# Antibody Fv mutants against a Rhodobacterales oxidoreductase

The target is a Rhodobacterales oxidoreductase probably involved in sulfite reduction.

Target sequence: MTQIVSDFGFSPLDKVINYEFYDKASETTKAIDLPSDADLKLFVGDLNQLKIIRIDFPSFADGRGFTLAKLVRIRGFKGHLRAKGHIISDQYAMARRSGFDDVEISQDLADRQPEAEWLFRSNWKEYNFQKRVGFNKMLAINL

Starting Fv, with heavy (HC) and light (LC) chains each numbered sequentially: VH: QVQLVQSGAEVKKPGASVKVSCKAFGYTPSAKYIHWVRQAPGQGLEWVGWIKPVMGDTNYAQKFQGRVTMTRDTSISTAYMELSRLRSDDTAVYYCARGTPQNNGLAIWGQGTMVTVSS VL: DIQMTQSPSSVSASVGDRVTIACRASESVFYTLNWYQQRPGKAPQLLIYAADNLESGVPSRFSGSGSGTDFTLTINSLQPEDFATYYCQQMSIGTATFGGGTKLEIK

Predicted complex (target, then binder):
């Protein structure tokens, strides 16, 4: 099951949202997909008609989506902003600081990077390396 | 499968402190936070804060900032909430609660600890 | 701070009735809204998470709807065990704010 990662951890994606690609959006579109190389000047609609914008991360090496999220917020979008795809747990804090509200990941990625790794970074204003070293030592603790 | 068992009722005088414990039973590794929620007699639920069980980071509701301290002792699977400078309007049942791997809703609750503050 | 407002504060109904309870957030919480049932003297129980998903073991007569700022809990064909207090809760921004509650009483 695809997972949504937020400040509170994993939640299965069990809502059906019909995203339209941003260049095919109409005046009634409420949800769009943006590729990581989207040019916002080409989007002719009003961003604030949208309930949700989802930005694709097509590979772990592609960081352009973080800049795009900042641009979307600078243009005044106040709705829900979601990152989707190849984002690792170490990048959660950057996603939040860039303006993303949550992150959508595959079950395969969620299996490789369990919830505890993502929640370690959910204090996105205070994450640092020393906390990561202590976290790894404590992973077997039941509480 | 996880059960949360809290310490017993407490009677305190104004100005004192109280420390409520919440012990987890059942082995299920979980990074989900331990939340503390209180309920004064005849009143609604009020979120106090959460603690990350693994790293111990906390976040408190602004109303309690400066009076509440949440800690945990991982060696005995126990979380604690301490509330200081008690006053009569702190009289409430105090709950600990957490989510499950299935969702972030608070599905697992302790039985509650009654704290009575009276002169 | 996100404030959660429930209405009505109380409602009287009979077994078999349909009841609707409203919850409004002071700012958008998208779908991150939970519903809880609390019977007198008991801890709360999760009913619905993410606006409209039933928690495991919750009867299908309960349903949730809404997104953004306006949310509804509906109970179809009330049963005697449904007379309780109901709370909404947001979890959108690292805090967990509850509504004031709605007490459902037997008529």
């Amino acid at each position: 099951m695809t997972q949504i990662v937020s400040d509170f951890g994993f939640s299965p994606l069990d809502k059906v949202i019909n995203y339209e690609f941003y260049d095919k959006a109409s005046e009634t579109t409420k949800a769009i997909d943006l590729p990581s190389d989207a040019d916002l000047k080409l989007f002719v609609g009003d961003l604030n008609q949208l309930k949700i914008i989802r930005i694709d991360f097509p590979s772990f090496a592609d960081g352009r989506g973080f800049t795009l999220a900042k641009l979307v917020r600078i243009r005044g979008f106040k709705g829900h902003l979601r990152a989707k795809g190849h984002i690792i747990s170490d990048q959660y804090a950057m996603a939040r600081r860039s303006g993303f509200d949550d992150v959508e990941i595959s079950q395969d990625l969620a299996d490789r990077q369990p919830e505890a790794e993502w929640l370690f970074r959910s204090n996105w204003k205070e994450y640092n390396f020393q906390k990561r070293v202590g976290f790894n030592k404590m992973l077997a603790i039941n509480l | 499968q996880v059960q949360l068992v809290q310490s017993g009722a407490e009677v305190k005088k104004p100005g004192a402190s109280v420390k409520v414990s919440c012990k987890a039973f059942g082995y299920t590794p979980s990074a989900k936070y331990i939340h503390w929620v209180r309920q004064a007699p005849g009143q609604g639920l009020e979120w106090v804060g959460w603690i990350k069980p693994v790293m111990g980071d906390t976040n408190y509701a602004q109303k309690f900032q400066g009076r509440v301290t949440m800690t945990r002792d991982t060696s005995i699977s126990t979380a604690y909430m301490e509330l200081s400078r008690l006053r009569s309007d702190d009289t409430a049942v105090y709950y600990c609660a957490r989510g499950t791997p299935q969702n972030n809703g608070l599905a697992i609750w302790g039985q509650g600890t009654m704290v009575t503050v009276s002169s | 701070d996100i404030q959660m407002t429930q209405s009505p504060s109380s409602v009287s109904a009979s077994v078999g009735d349909r009841v609707t309870i409203a919850c409004r957030a002071s700012e958008s919480v998208f779908y991150t809204l939970n519903w809880y049932q609390q019977r007198p003297g008991k801890a709360p129980q999760l009913l619905i998470y993410a606006a409209d998903n039933l928690e495991s073991g919750v009867p299908s007569r309960f349903s949730g709807s809404g997104s953004g700022t306006d949310f509804t809990l509906t109970i179809n064909s009330l049963q005697p065990e449904d007379f309780a207090t109901y709370y909404c809760q947001q979890m959108s921004i690292g805090t967990a704010t509850f509504g004031g509650g709605t007490k459902l009483e037997i008529k």

All structures are predicted, and each mutation's effect comes from comparing computed interfaces, not from measurement.

1. HC K32H changes a CDR-H1 lysine that hydrogen-bonds to the backbone of target F10 and lies against target E115, forming a salt bridge. The modelled interaction gets much weaker than in the starting design, and no reliable pose emerges. Histidine, shorter and mostly uncharged, probably cannot serve both partners.

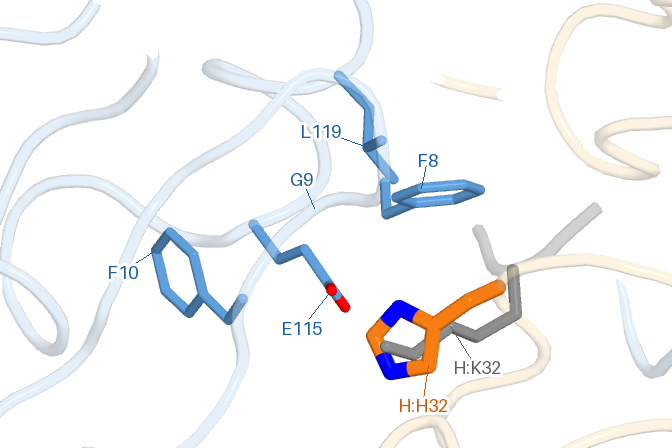
HC K32H near target F8, G9, F10, E115 and L119, with the old side chain gray, the new one orange and target residues blue. Throughout, dashed lines are the polar contacts of just the one model drawn; only those that persist from model to model count as bonds in the text.

2. LC M91W, in CDR-L3, replaces a methionine that rests on target F8. This mutant has a far weaker modelled interaction than the start and cannot be placed with confidence. A rigid indole may be too large for the space that the flexible methionine fills.

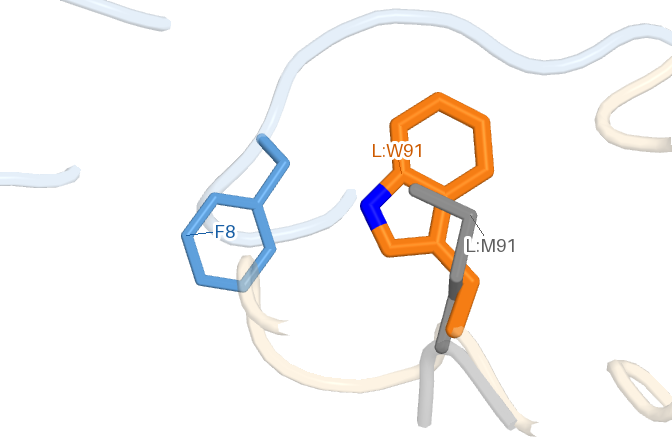
LC M91W beside target F8.

3. HC N104D turns a CDR-H3 amide, also in contact with target F8, into a carboxylate. The modelled interaction weakens sharply, leaving the binding mode uncertain. Since the shape hardly changes, the likely cost is a negative charge next to an aromatic ring, or the loss of the amide itself.

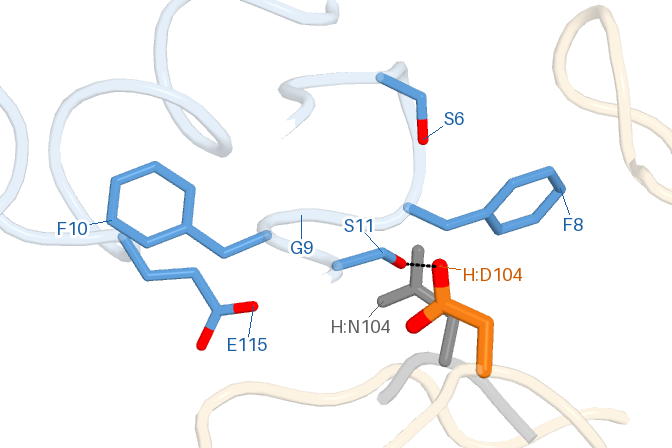
HC N104D with target S6, F8, G9, F10, S11 and E115.

4. HC A31R puts arginine where a CDR-H1 alanine meets A116, in a target helix. The result is a much weaker modelled interaction with no trustworthy contacts to inspect, so the start remains the best design so far. A spot that suits a methyl group probably has little room for a long, charged side chain.

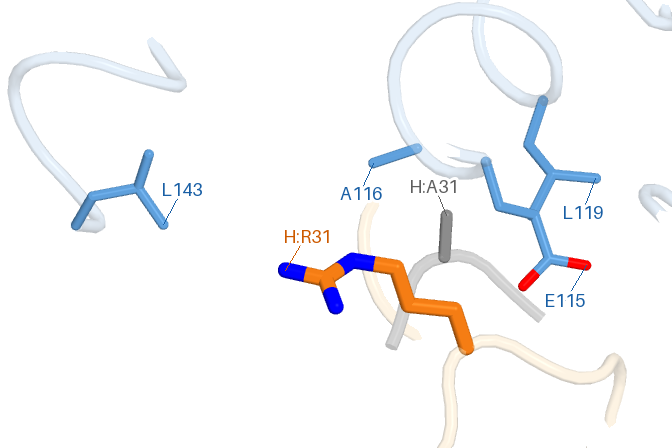
HC A31R near target E115, A116, L119 and L143.

5. LC I93N replaces a CDR-L3 isoleucine that only grazes target D7. The modelled interaction gets stronger, and this mutant becomes the best design so far. The asparagine hydrogen-bonds to target R96, while the backbone of LC G94 gains a hydrogen bond to target D7 and HC W50 comes against target F8. An amide seems to suit this charged patch better than a hydrocarbon does.

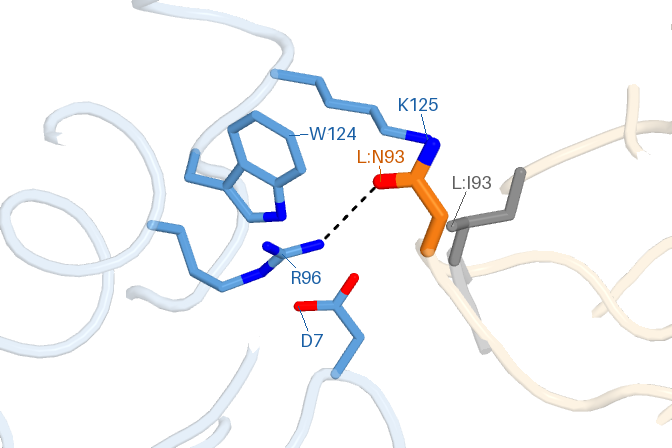
LC I93N among target D7, R96, W124 and K125.

6. LC F30M, made with LC N93 in place, removes a CDR-L1 ring that lies against target I17, I52 and H80. The modelled interaction becomes far weaker, and the pose is unresolved. Methionine is hydrophobic too, which suggests that the ring's flat, rigid shape matters here.

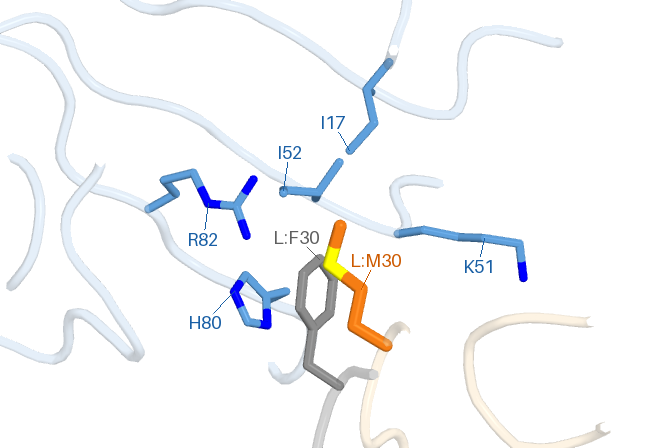
LC F30M with target I17, K51, I52, H80 and R82.

7. LC Y31P changes the next residue, a tyrosine that leans on target K15. Here the modelled interaction loses much of its strength, and no dependable complex is predicted. Proline takes away the aromatic face and may also distort the loop that carries LC F30.

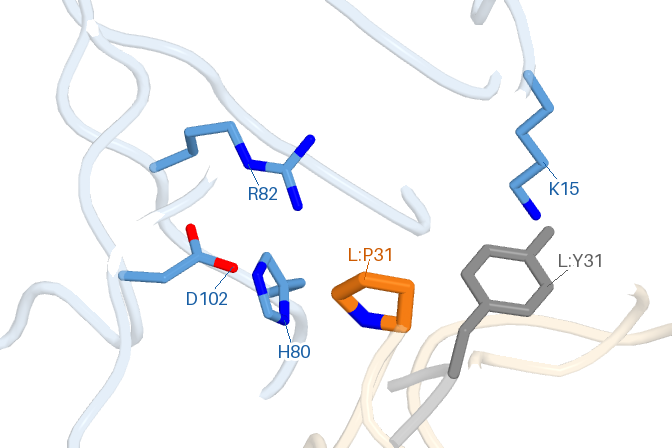
LC Y31P near target K15, H80, R82 and D102.

8. HC N104P returns to the asparagine against target F8. Compared with the best design so far, the modelled interaction is much weaker, and the Fv has no convincing placement. Proline may bend CDR-H3, though the similar result with aspartate points to a preference for the neutral amide.

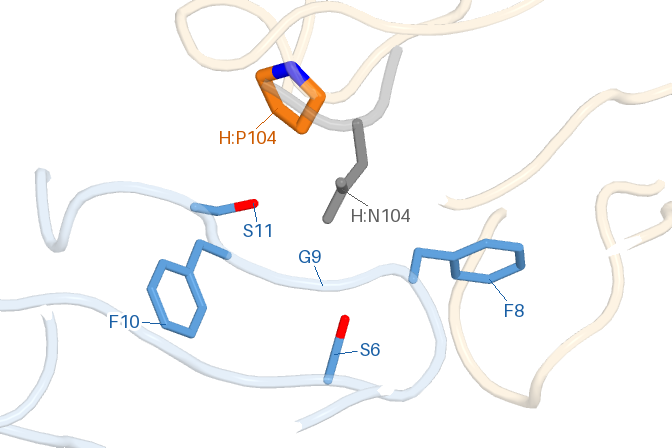
HC N104P overlaid on the earlier design's pose, with target S6, F8, G9, F10 and S11.

9. HC K32V puts a short, branched side chain in place of the lysine that links target F10 and E115. The modelled interaction again weakens greatly, without a credible pose. Neither valine nor histidine offers lysine's reach and full positive charge, which probably explains both results.

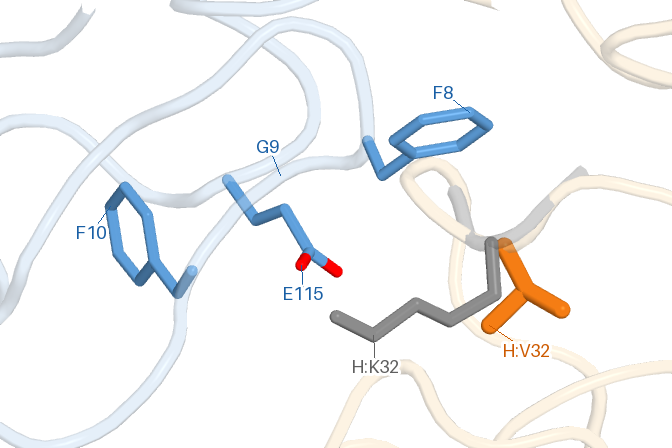
HC K32V overlaid on the earlier design's pose, with target F8, G9, F10 and E115.

10. HC Y33P replaces a CDR-H1 tyrosine that hydrogen-bonds to the backbone of target D7 and touches target D7, F8 and L119. The modelled interaction strengthens, and the mutation is carried forward with LC I93N. Proline keeps only the contact with target F8, and HC W50 loses its own contact with that ring. These losses do not explain the gain, though proline might hold the loop in a favorable shape.

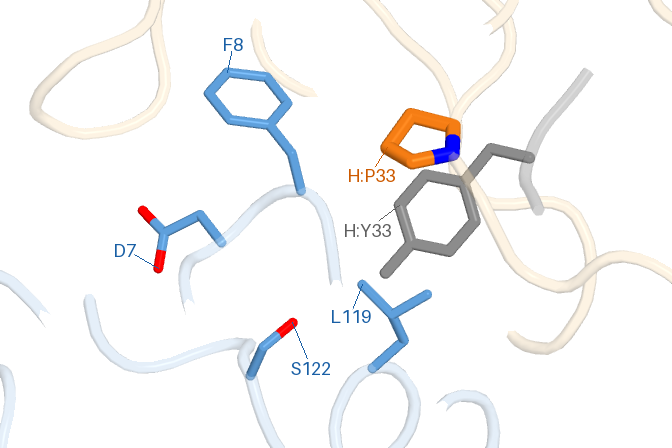
HC Y33P with target D7, F8, L119 and S122.

11. HC I34R introduces a charge at a CDR-H1 position that just brushes target L143. The modelled interaction is essentially unchanged, so isoleucine stays. The arginine finds no consistent partner on the target, suggesting that this side chain contributes little to the interface.

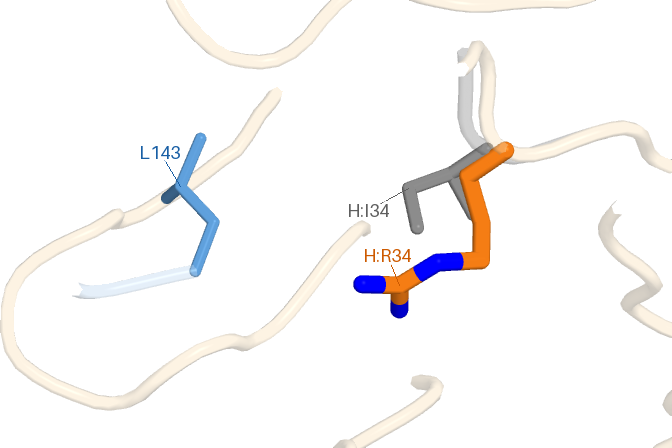
HC I34R and target L143.

12. HC S30W enlarges a CDR-H1 serine in marginal contact with target I141 and L143. This makes little difference to the modelled interaction and is not kept. Tryptophan makes no lasting contact with the target, so its extra surface presumably goes unused.

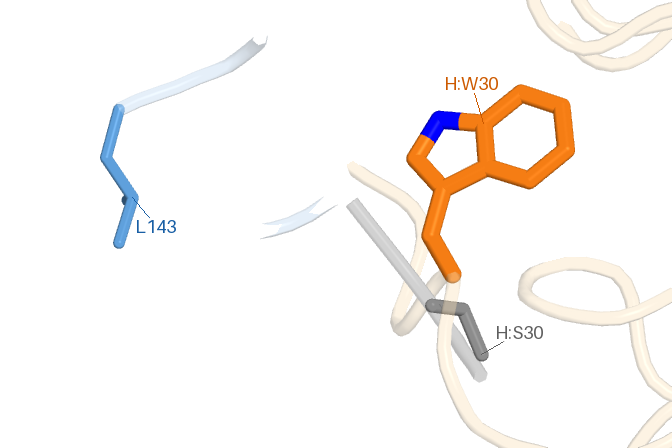
HC S30W and target L143.

13. HC M55N, in CDR-H2, swaps a methionine lying on target F120 for a shorter, polar residue. A stronger modelled interaction makes this the best design so far. Asparagine still touches F120 and adds a hydrogen bond to its backbone, while neighboring HC V54 now meets target A116, L119 and F120. The shorter side chain probably lets the loop settle closer to the helix.

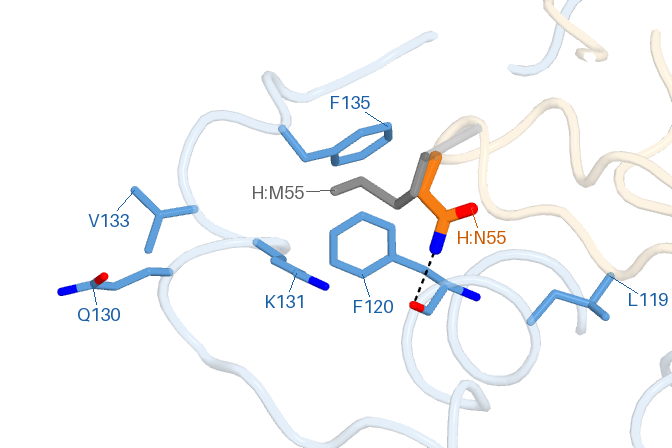
HC M55N near target L119, F120, Q130, K131, V133 and F135.

14. LC F30D puts an acid in place of the ring that covers target I17, I52 and H80. The modelled interaction gets weaker, and phenylalanine is retained. Aspartate keeps the H80 contact and forms a salt bridge with target R82, but it loses both isoleucines and sits near the like charge of target D102. Elsewhere, LC Y31 picks up target I17 and HC W50 regains target F8, while HC V54 leaves target A116. As with methionine, losing the ring is the likely cost, perhaps compounded here by repulsion.

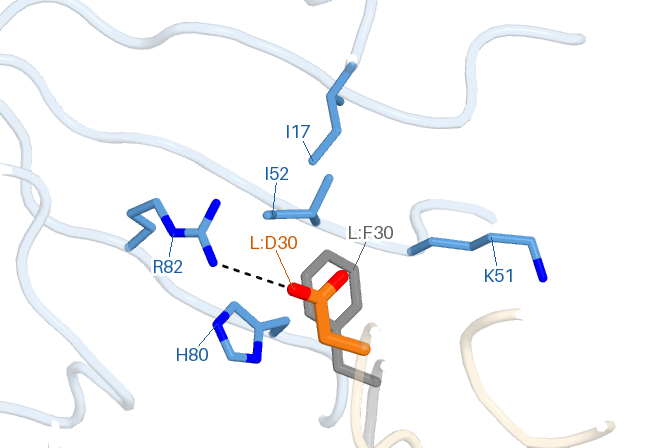
LC F30D with target I17, K51, I52, H80 and R82.

15. HC Y27L alters a CDR-H1 tyrosine that has no regular contact with the target. The modelled interaction stays about level, and the mutation is left behind. Leucine does not engage the target either. HC W50 touches target F8 and HC D57 forms a salt bridge with target K131, apparently without net benefit.

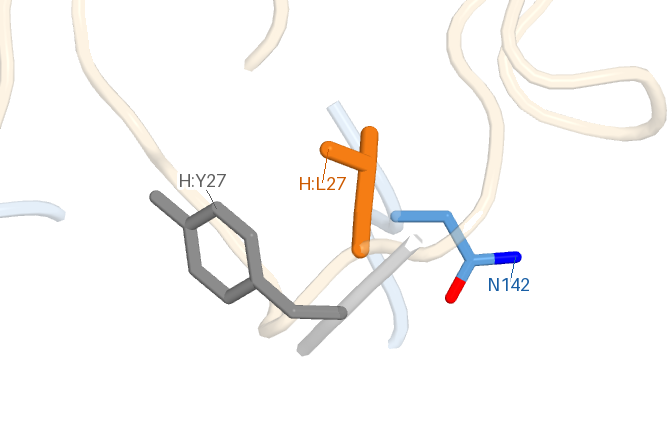
HC Y27L and target N142.

16. LC S28D adds a negative charge at a CDR-L1 serine that scarcely reaches target K78. The modelled interaction is about as strong as before, so serine remains. Aspartate only skims target K78 and G79 and forms no salt bridge, perhaps because it is too exposed to solvent to hold the lysine.

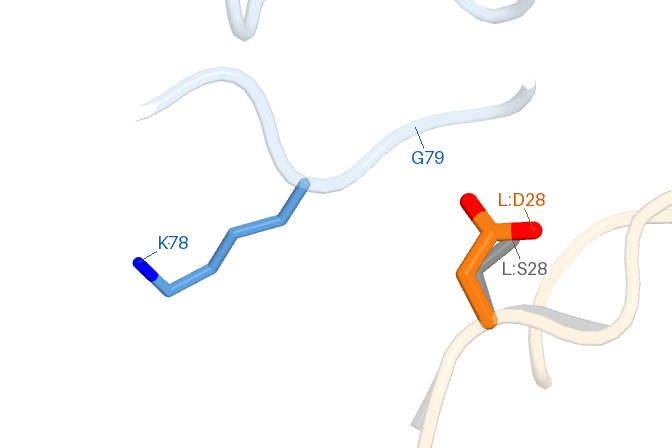
LC S28D near target K78 and G79.

The best design overall is mutant 13, which carries LC I93N, HC Y33P and HC M55N. Its modelled interaction is much stronger than that of the start, and its interface is predicted with confidence.

Final Fv: VH: QVQLVQSGAEVKKPGASVKVSCKAFGYTPSAKPIHWVRQAPGQGLEWVGWIKPVNGDTNYAQKFQGRVTMTRDTSISTAYMELSRLRSDDTAVYYCARGTPQNNGLAIWGQGTMVTVSS VL: DIQMTQSPSSVSASVGDRVTIACRASESVFYTLNWYQQRPGKAPQLLIYAADNLESGVPSRFSGSGSGTDFTLTINSLQPEDFATYYCQQMSNGTATFGGGTKLEIK

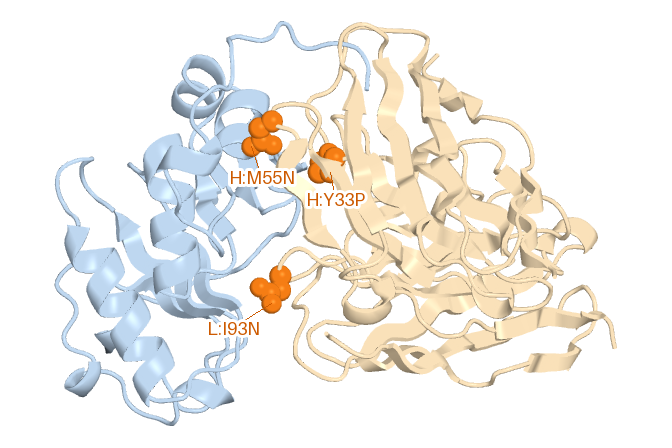
The final complex, with the target pale blue, the Fv pale orange and the side chains that differ from the start as orange spheres.

The predictions favor a binder that surrounds target F8 with modestly sized, largely neutral side chains, here HC P33, HC H35, HC N104 and LC M91. Beside them, they favor a long, positive residue at HC 32 to reach target E115 and the F10 backbone, and a small one at HC 31 against target A116. Asparagine is preferred to the starting hydrophobic residues at LC 93, facing target R96, and at HC 55, where it bonds to the target F120 backbone as HC V54 lies along the helix.

At LC 30, an aromatic ring over target I17, I52 and H80 gives the strongest modelled interaction among the residues tried. Target K15 is held by LC Y31 together with LC A50, D52 and N53, although those CDR-L2 contacts are untested by mutation.

The predictions argue against extra bulk at HC 31 or LC 91, shortening HC K32, an acid or proline at HC 104, and giving up the rings at LC 30 and LC 31, although proline is the only replacement tested at LC 31. Proline has to be judged by position, since it helps at HC 33. Adding bulk or charge at the margins, as at HC 30, HC 34 and LC 28, brings no clear predicted gain.